# Nanobody mutations against a Pam3 gp18 domain protein

The target was a cyanophage baseplate Pam3 plug gp18 domain-containing protein from Acetobacteraceae, possibly a single domain of it. The site consisted mostly of loops, near the N-terminus and toward the C-terminus, with a few strand and helix residues.

Target sequence: MIQIPLIPTPSQTMNVVLNQQSYRLDLYQRSTGLYLNLWRNSAMIVSGALCQNKNPIIHASYLGIGGDLLFIDTLGNDDPRYDGLGSRFILVFIAAGEKQ

Starting nanobody (VHH): QVKLEESGGGLVQAGGSLRLSCAASGRTLSNLAMGWFRQTPGKERELVAAINTSTGLTHYADSVKGRFTISRDNAKSTVYLQMNSLKPEDTAVYYCAANDLYTLKLYWGPGTQVTVSS

Co-folded model of the target and the binder:
Amino acid sequence: MIQIPLIPTPSQTMNVVLNQQSYRLDLYQRSTGLYLNLWRNSAMIVSGALCQNKNPIIHASYLGIGGDLLFIDTLGNDDPRYDGLGSRFILVFIAAGEKQ
Amino acid sequence: QVKLEESGGGLVQAGGSLRLSCAASGRTLSNLAMGWFRQTPGKERELVAAINTSTGLTHYADSVKGRFTISRDNAKSTVYLQMNSLKPEDTAVYYCAANDLYTLKLYWGPGTQVTVSS
Repeated sequence: MIQIPLIPTPSQTMNVVLNQQSYRLDLYQRSTGLYLNLWRNSAMIVSGALCQNKNPIIHASYLGIGGDLLFIDTLGNDDPRYDGLGSRFILVFIAAGEKQ
Repeated sequence: QVKLEESGGGLVQAGGSLRLSCAASGRTLSNLAMGWFRQTPGKERELVAAINTSTGLTHYADSVKGRFTISRDNAKSTVYLQMNSLKPEDTAVYYCAANDLYTLKLYWGPGTQVTVSS
């Protein structure tokens, strides 16, 4: 399990290394929730996925990643919002072989 | 395993201040999400404040922003909640909670009563 460092801002973009491959991750807050894009090179693998507590983001959208991204409310059962990123709400990558 | 013990609760007049402490034992204050919840009888626990003990990033419920401050002292394995400008609505049992970010296990303290009189 790898924790992806986040900061509590309404919008952020970062490069992340998942299963030894590089991806670009966008997070942006809307009135309806927190949304995520994921890019592999120039291809958008995930487009505007609503981030929900303990709900896999990639699911079957891109099997080449070899795992999934998951938001965790570490102190409750709410969906993530930008103002709790990096403290209450964490983003983790769980490789397919380490799932519990 | 993390064991949590709260202290600093009590009776205070509206407009007053209290500082709650949550001492953690069984490990150091690294790689934890820690926070304070409160509960009144017949209602669900609600999050008050949270801190990432490694980064120091914090989060607050809207009802306490500007009045409450969460902080850490890693050397003492303790997290604090400074509560200022207290209101009768702040009356509750306050619980410390910690999530071990390596195992994702959640631990609770036994709680401490805070009573704010008008």

Numbering is sequential along each chain rather than by an antibody scheme, and all mutations were in the binder. Every structure and outcome here was computed, and none was measured.

In the starting model, binder CDR1 and CDR3 met target Thr74, with CDR3 also reaching Met1, while CDR2 lay across target Pro8 and the stretch from Asp83 to Arg88. In the framework, Phe37 and Leu47 rested on target Leu75, and Lys65 formed a salt bridge with target Asp83. Each trial was built on and compared with the working design, the best one so far.

## Trial 1: p.Leu57Gln

Leu57 in CDR2 packed against target Pro8 and Gly86. With glutamine there, the modelled interface deteriorated sharply, and the binder could not be placed reliably. Proline and glycine offer a largely nonpolar surface, which probably suited leucine better than an amide.

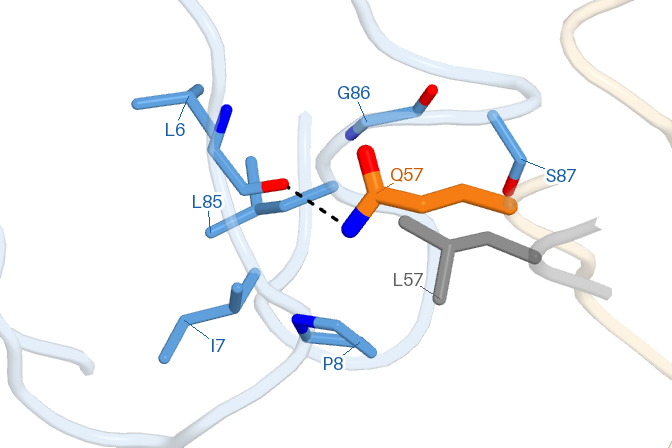
The p.Leu57Gln site near target Pro8 and Gly86, with the old side chain gray, the new one orange and target residues blue. Here and below, any dashes link polar atoms that lie close in one sampled model; the text follows the consensus of the predictions, so the two can differ.

## Trial 2: p.Met34Trp + p.Leu101Thr

Met34 in CDR1 grazed target Leu75, and Leu101 in CDR3 rested on target Thr74. The modelled interface deteriorated. The binder adopted a different pose, in which Trp34 had no stable contact and Thr101 met target Pro5, Met14 and Val16 and hydrogen-bonded to the Asn15 backbone. Position 34 usually faces a nanobody's core, so tryptophan may have distorted the fold, though neither mutation was tested alone.

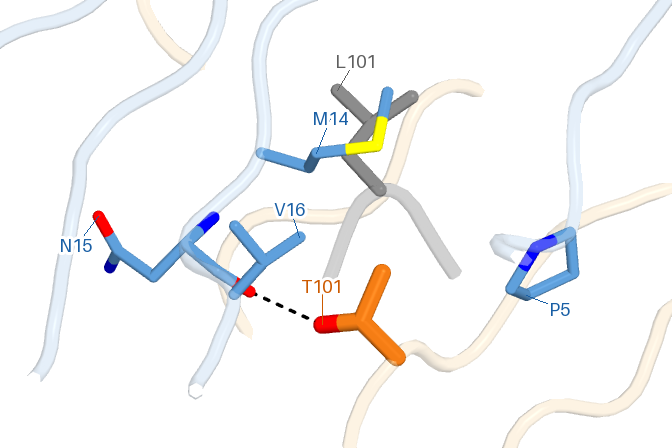
The p.Leu101Thr site with target Pro5, Met14, Asn15 and Val16, the old binder superimposed on the new pose.

## Trial 3: p.Ile51Gln + p.Leu101Met

Ile51 in CDR2 only brushed target Ser87, while Leu101 lay against target Thr74. A large deterioration of the modelled interface followed. Gln51 held no steady contact and Met101 scarcely reached target Met1. The pose shifted, separating binder Leu47 from target Leu75 and binder His59 from target Arg88. A polar residue at the normally buried position 51 may have unsettled CDR2.

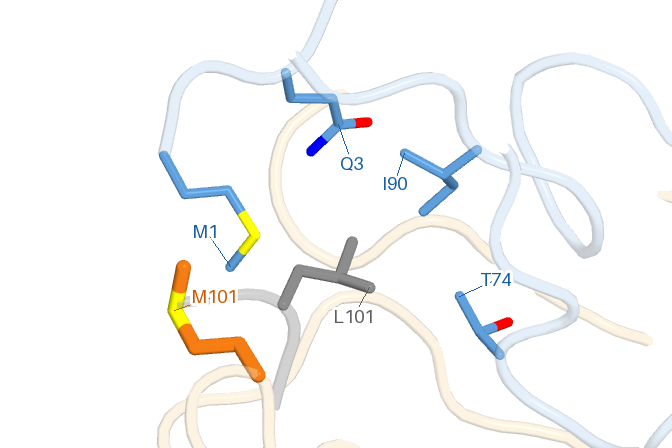
The p.Leu101Met site with target Met1, Gln3, Thr74 and Ile90.

## Trial 4: p.Ala97Val + p.Leu106Val

Both CDR3 residues lightly touched target Leu75, and Leu106 also grazed Thr74. The pair made the modelled interface deteriorate. Val97 now packed on target Leu75, while Val106 kept only the faint Thr74 contact. The added packing may have been offset by crowding at 97 or shorter reach at 106.

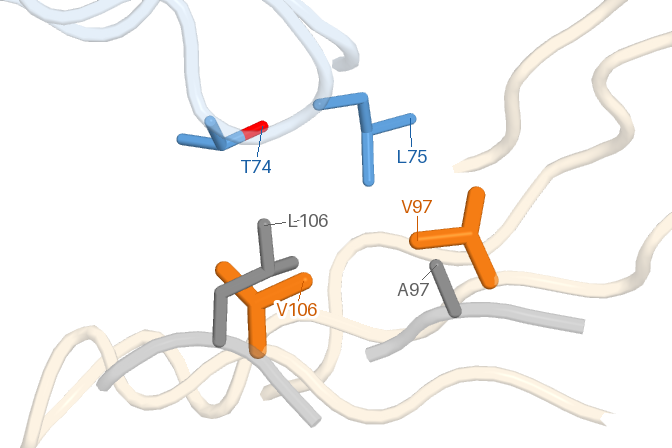
The p.Ala97Val + p.Leu106Val sites beside target Thr74 and Leu75.

## Trial 5: p.Ala50Tyr

Ala50 in CDR2 made marginal contact with target Leu75 and Arg88. This single mutation caused the modelled interface to deteriorate severely, leaving no dependable pose. The space beside alanine was probably too small for an aromatic ring.

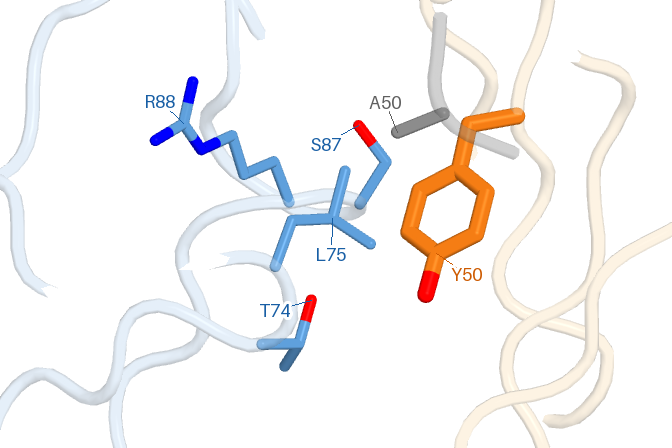
The p.Ala50Tyr site with target Thr74, Leu75, Ser87 and Arg88.

## Trial 6: p.Thr58Gln + p.Ala97Phe + p.Asn99Ser

Thr58 in CDR2 skimmed target Asp83 and Ser87, and Ala97 skimmed Leu75. Asn99 in CDR3 packed on target Thr74 and hydrogen-bonded to its backbone. The modelled interface deteriorated greatly, and the binder's placement became uncertain. Serine may have been too short for that bond, or phenylalanine too bulky at 97.

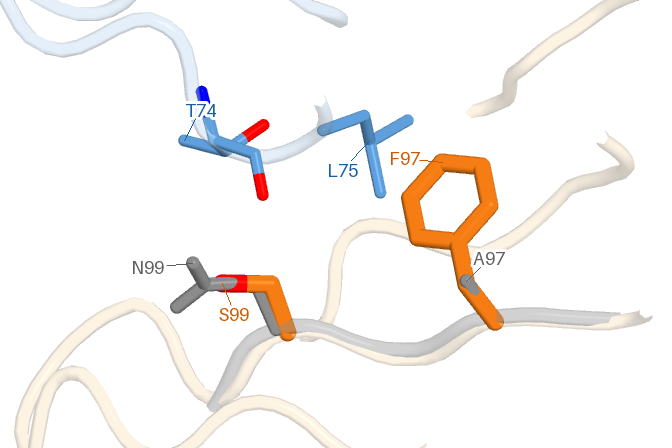
The p.Asn99Ser and p.Ala97Phe sites near target Thr74 and Leu75, laid onto the earlier pose.

## Trial 7: p.Asn52Leu + p.His59Gln

In CDR2, Asn52 hydrogen-bonded to the backbone of target Gly86 and packed on Ser87. His59 bonded to the backbone of target Asp83 and lay against Asp83, Gly84 and Arg88. Replacing both brought a steep deterioration of the modelled interface, with no trustworthy pose. Leucine's side chain cannot hydrogen-bond and glutamine lacks a ring, so either could have contributed.

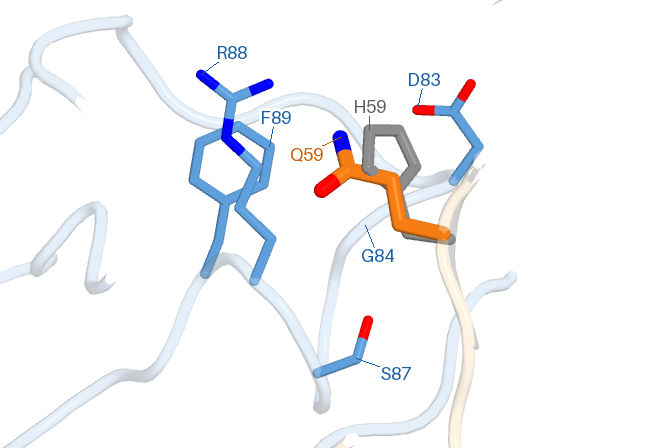
The p.His59Gln site near target Asp83, Gly84 and Arg88, laid onto the earlier pose.

## Trial 8: p.Asn31Tyr + p.Ala33Ile

In CDR1, Asn31 just reached target Gln3, and Ala33 sat on target Thr74. The modelled interface improved, and this variant became the working design. Ile33 spanned target Thr74, Leu75 and Ser87, whereas Tyr31 had no stable contact and binder Leu101 loosened from Thr74. Isoleucine plausibly filled space that alanine had left empty, although tyrosine's share was not separated.

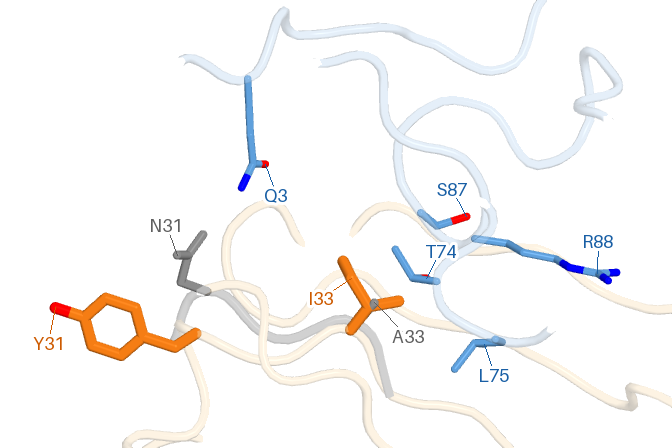
The p.Ala33Ile and p.Asn31Tyr sites with target Gln3, Thr74, Leu75 and Ser87.

## Trial 9: p.Asn52Ile

Asn52 still bonded to the backbone of target Gly86 and rested on Ser87. Under this mutation alone the modelled interface deteriorated drastically, and no reliable pose emerged. Isoleucine presumably left a backbone polar group without its partner while adding branched bulk.

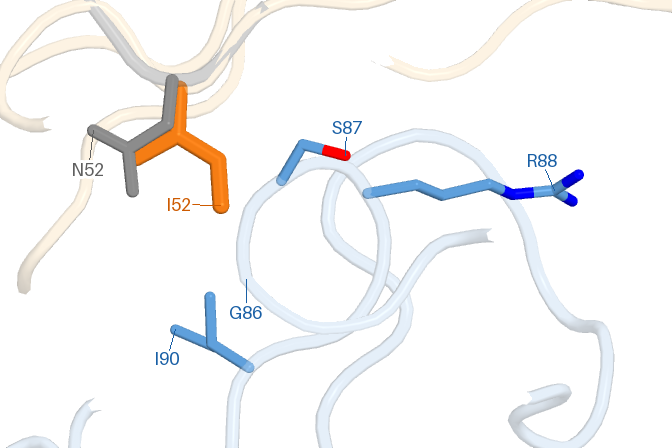
The p.Asn52Ile site near target Gly86, Ser87, Arg88 and Ile90, laid onto the earlier pose.

## Trial 10: p.Leu101Phe + p.Leu106Gln

Leu101 now only grazed target Met1, Gln3, Thr74 and Ile90, and Leu106 packed on target Leu75. The result was a much deteriorated modelled interface. Phe101 settled on target Gln3 and Ile90, and Gln106 bonded to the Thr74 backbone, but binder Leu104 lost its contact with target Ile72. The new interactions may not have repaid the hydrophobic packing given up.

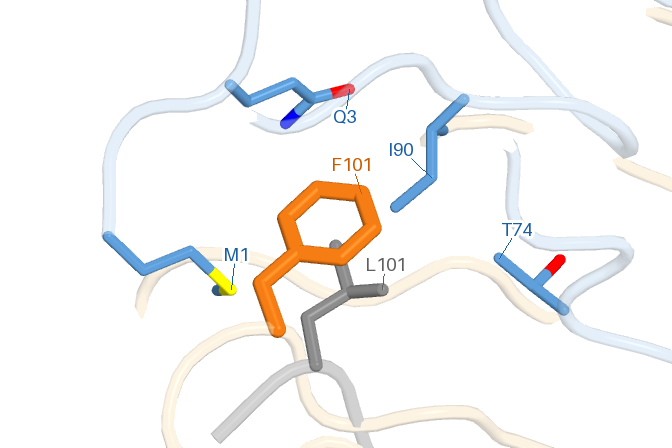
The p.Leu101Phe site with target Met1, Gln3, Thr74 and Ile90.

## Trial 11: p.Leu57Gln + p.Thr58Tyr

Leu57 covered target Pro8 and Gly86, while Thr58 lightly touched Asp83 and Ser87. Here the modelled interface deteriorated. Gln57 kept Gly86 and bonded to the backbone of target Leu6 but gave up Pro8. Tyr58 merely brushed target Ser87, and binder His59 came off target Arg88. The hydrogen bond seemed a poor substitute for leucine's packing.

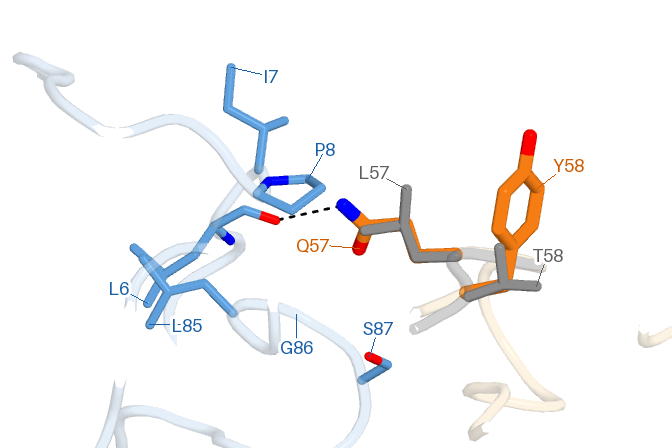
The p.Leu57Gln + p.Thr58Tyr sites with target Leu6, Pro8, Gly86 and Ser87.

## Trial 12: p.Asn52Ala + p.His59Asn

Asn52 and His59 bonded to the backbones of target Gly86 and Asp83, respectively. Shortening both made the modelled interface deteriorate heavily. Ala52 still touched target Ser87, and Asn59 touched Asp83 and Gly84, but both bonds and the Arg88 contact from position 59 vanished. Since small alanine fared badly too, the likely need at 52 was the hydrogen bond itself, though the mutation at 59 confounded this.

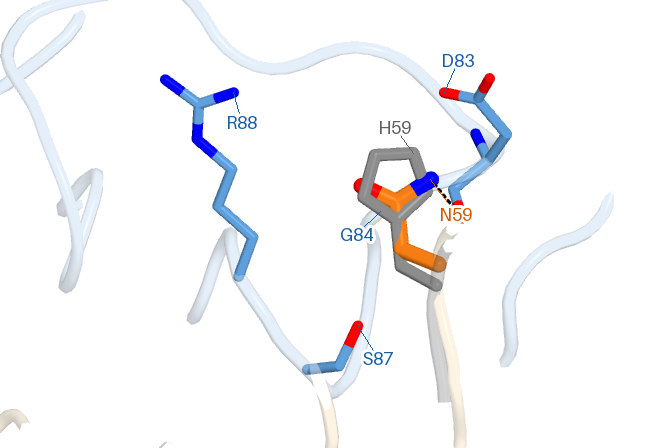
The p.His59Asn site with target Asp83, Gly84, Ser87 and Arg88.

## Trial 13: p.Ala50Leu + p.Leu57Phe

Ala50 sat just within reach of target Leu75 and Arg88, and Leu57 lay on Pro8 and Gly86. The modelled interface deteriorated by a wide margin, and the pose was left unresolved. Crowding at 50 would agree with trial 5, so phenylalanine at 57 could not be judged separately.

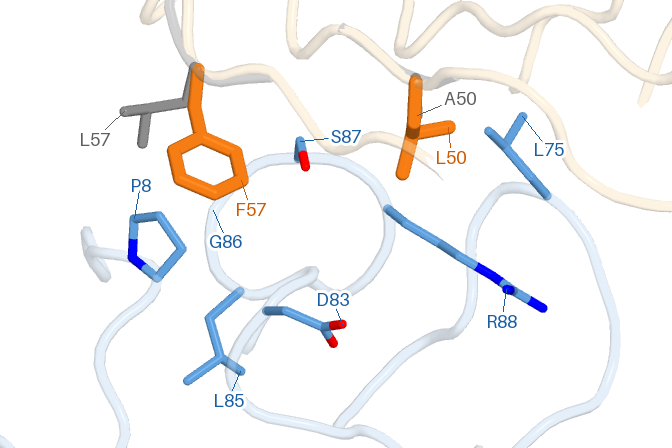
The p.Leu57Phe and p.Ala50Leu sites near target Pro8, Leu75, Gly86 and Arg88, laid onto the earlier pose.

## Trial 14: p.Ala97Tyr + p.Asn99Thr + p.Leu104Gly

In CDR3, Ala97 grazed target Leu75, Asn99 bonded to the Thr74 backbone, and Leu104 packed on target Ile72. Together the mutations produced a severe deterioration of the modelled interface, without a credible pose. Added bulk at 97, altered bonding geometry at 99 and the missing side chain at 104 were all possible causes.

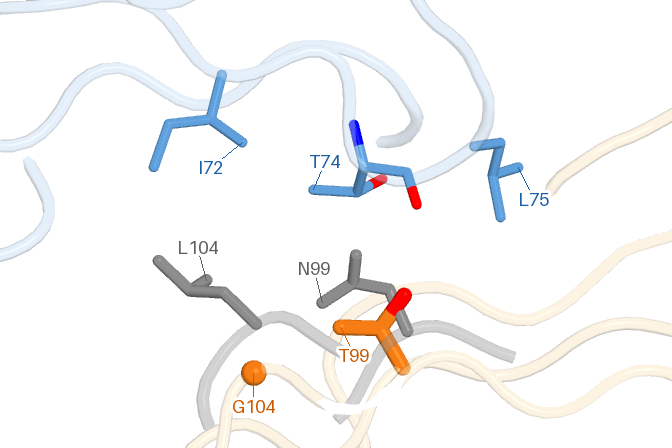
The p.Asn99Thr and p.Leu104Gly sites near target Ile72, Thr74 and Leu75, laid onto the earlier pose.

## Trial 15: p.Thr53Gly

Thr53 in CDR2 had no stable contact with the target. With glycine, the modelled interface improved, and the mutation entered the working design. Gly53 made no steady contact either, so contacts did not explain the gain. Its backbone freedom may have eased the turn following binder Asn52.

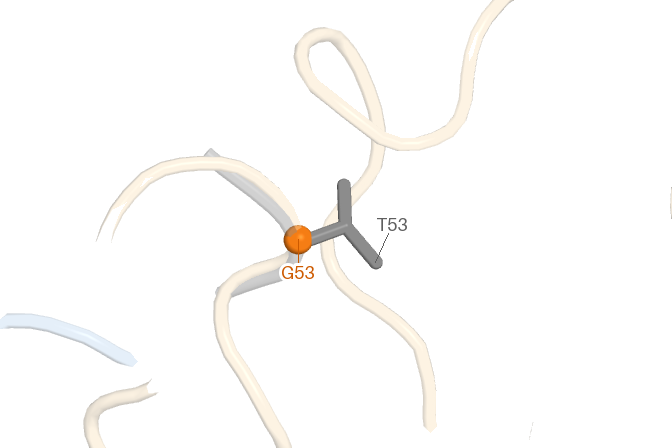
The p.Thr53Gly site, with no target residue close enough to be drawn.

## Trial 16: p.Ser54Gly + p.His59Tyr + p.Tyr102Leu

Neither Ser54 in CDR2 nor Tyr102 in CDR3 touched the target steadily. His59 packed on target Asp83, Gly84 and Arg88 and bonded to the Asp83 backbone. The modelled interface improved, so all three mutations were carried forward. Tyr59 kept that packing and hydrogen-bonded to Arg88 instead, while Gly54 and Leu102 made no stable contact. A ring with a polar tip may have suited this patch, but tyrosine was not tested alone.

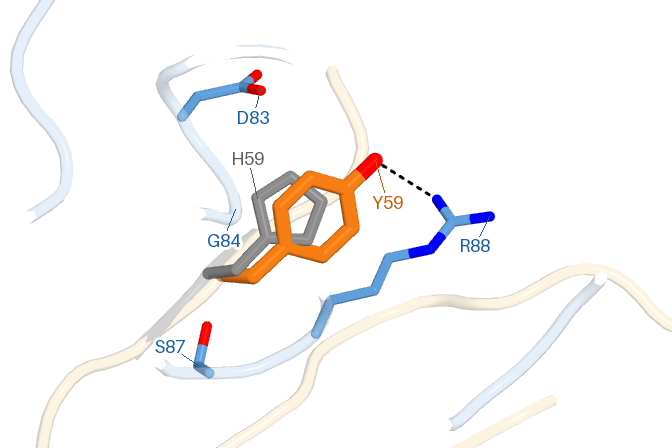
The p.His59Tyr site with target Asp83, Gly84, Ser87 and Arg88.

## Trial 17: p.Leu57Asn + p.Asn99Leu

Leu57 rested on target Pro8 and Gly86, and Asn99 bonded to the Thr74 backbone. Swapping them led the modelled interface to deteriorate strongly. Asn57 kept Pro8 and bonded to the backbone of target Leu6 but left Gly86. Leu99 packed on Thr74 without a hydrogen bond. Each position had probably received the chemistry better suited to the other.

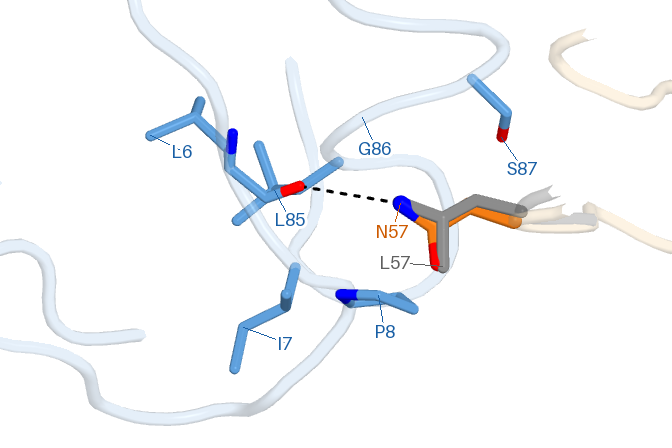
The p.Leu57Asn site with target Leu6, Pro8 and Gly86.

## Trial 18: p.Leu57His + p.Leu106Phe

Leu57 bridged target Pro8 and Gly86, while Leu106 lightly touched Thr74 and Leu75. The deterioration of the modelled interface was large. His57 bonded to the backbone of target Leu6 and packed on Ile7 and Pro8 but lost Gly86, and Phe106 packed on Leu75. Histidine may have drawn CDR2 out of position, or phenylalanine may have crowded CDR3.

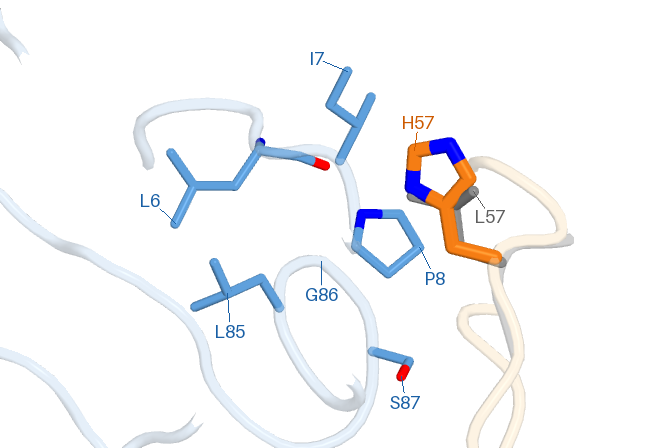
The p.Leu57His site with target Leu6, Ile7, Pro8 and Gly86.

## Final design

The best design overall came from trial 16 and carried p.Asn31Tyr + p.Ala33Ile + p.Thr53Gly + p.Ser54Gly + p.His59Tyr + p.Tyr102Leu. Its modelled interface was confidently predicted and greatly improved over the start.

Final sequence: QVKLEESGGGLVQAGGSLRLSCAASGRTLSYLIMGWFRQTPGKERELVAAINGGTGLTYYADSVKGRFTISRDNAKSTVYLQMNSLKPEDTAVYYCAANDLLTLKLYWGPGTQVTVSS

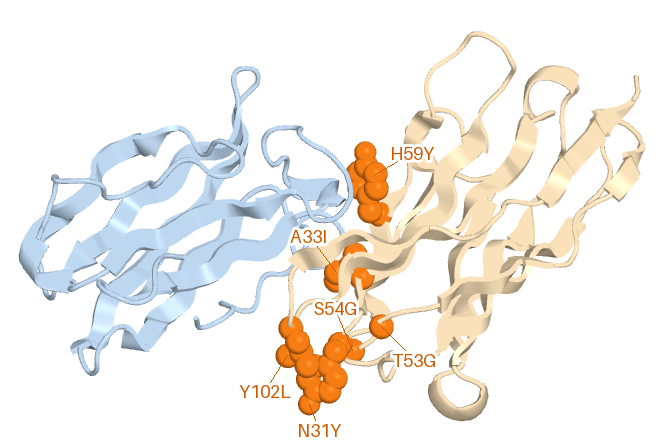
The whole final complex, with the target pale blue, the binder pale orange and side chains differing from the start as orange spheres.

## What this target wants from a binder

The predictions favored asparagine at binder positions 52 and 99, hydrogen-bonded to the backbones of target Gly86 and Thr74. Every variant replacing either fared much worse, although only Asn52 was mutated alone.

Around these bonds, the models favored fitted hydrophobic side chains: binder Ile33 over target Thr74, Leu75 and Ser87, Leu57 across Pro8 and Gly86, and Leu104 on Met1 and Ile72. Position 59 did best with a polar ring against target Asp83, Gly84 and Arg88, and glycine was favored at 53. Framework Phe37, Leu47 and Lys65 kept their contacts in the final model but were never varied. Neither was binder Asp62, whose negative charge remained close to target Asp83.

The predictions argued against enlarging Ala50 and, less directly, against enlarging Ala97 or replacing Leu101 or Leu106. They also disfavored polar residues at 57, even those that gained a bond to the target Leu6 backbone. On this surface, a new contact was no assurance of a better modelled interface.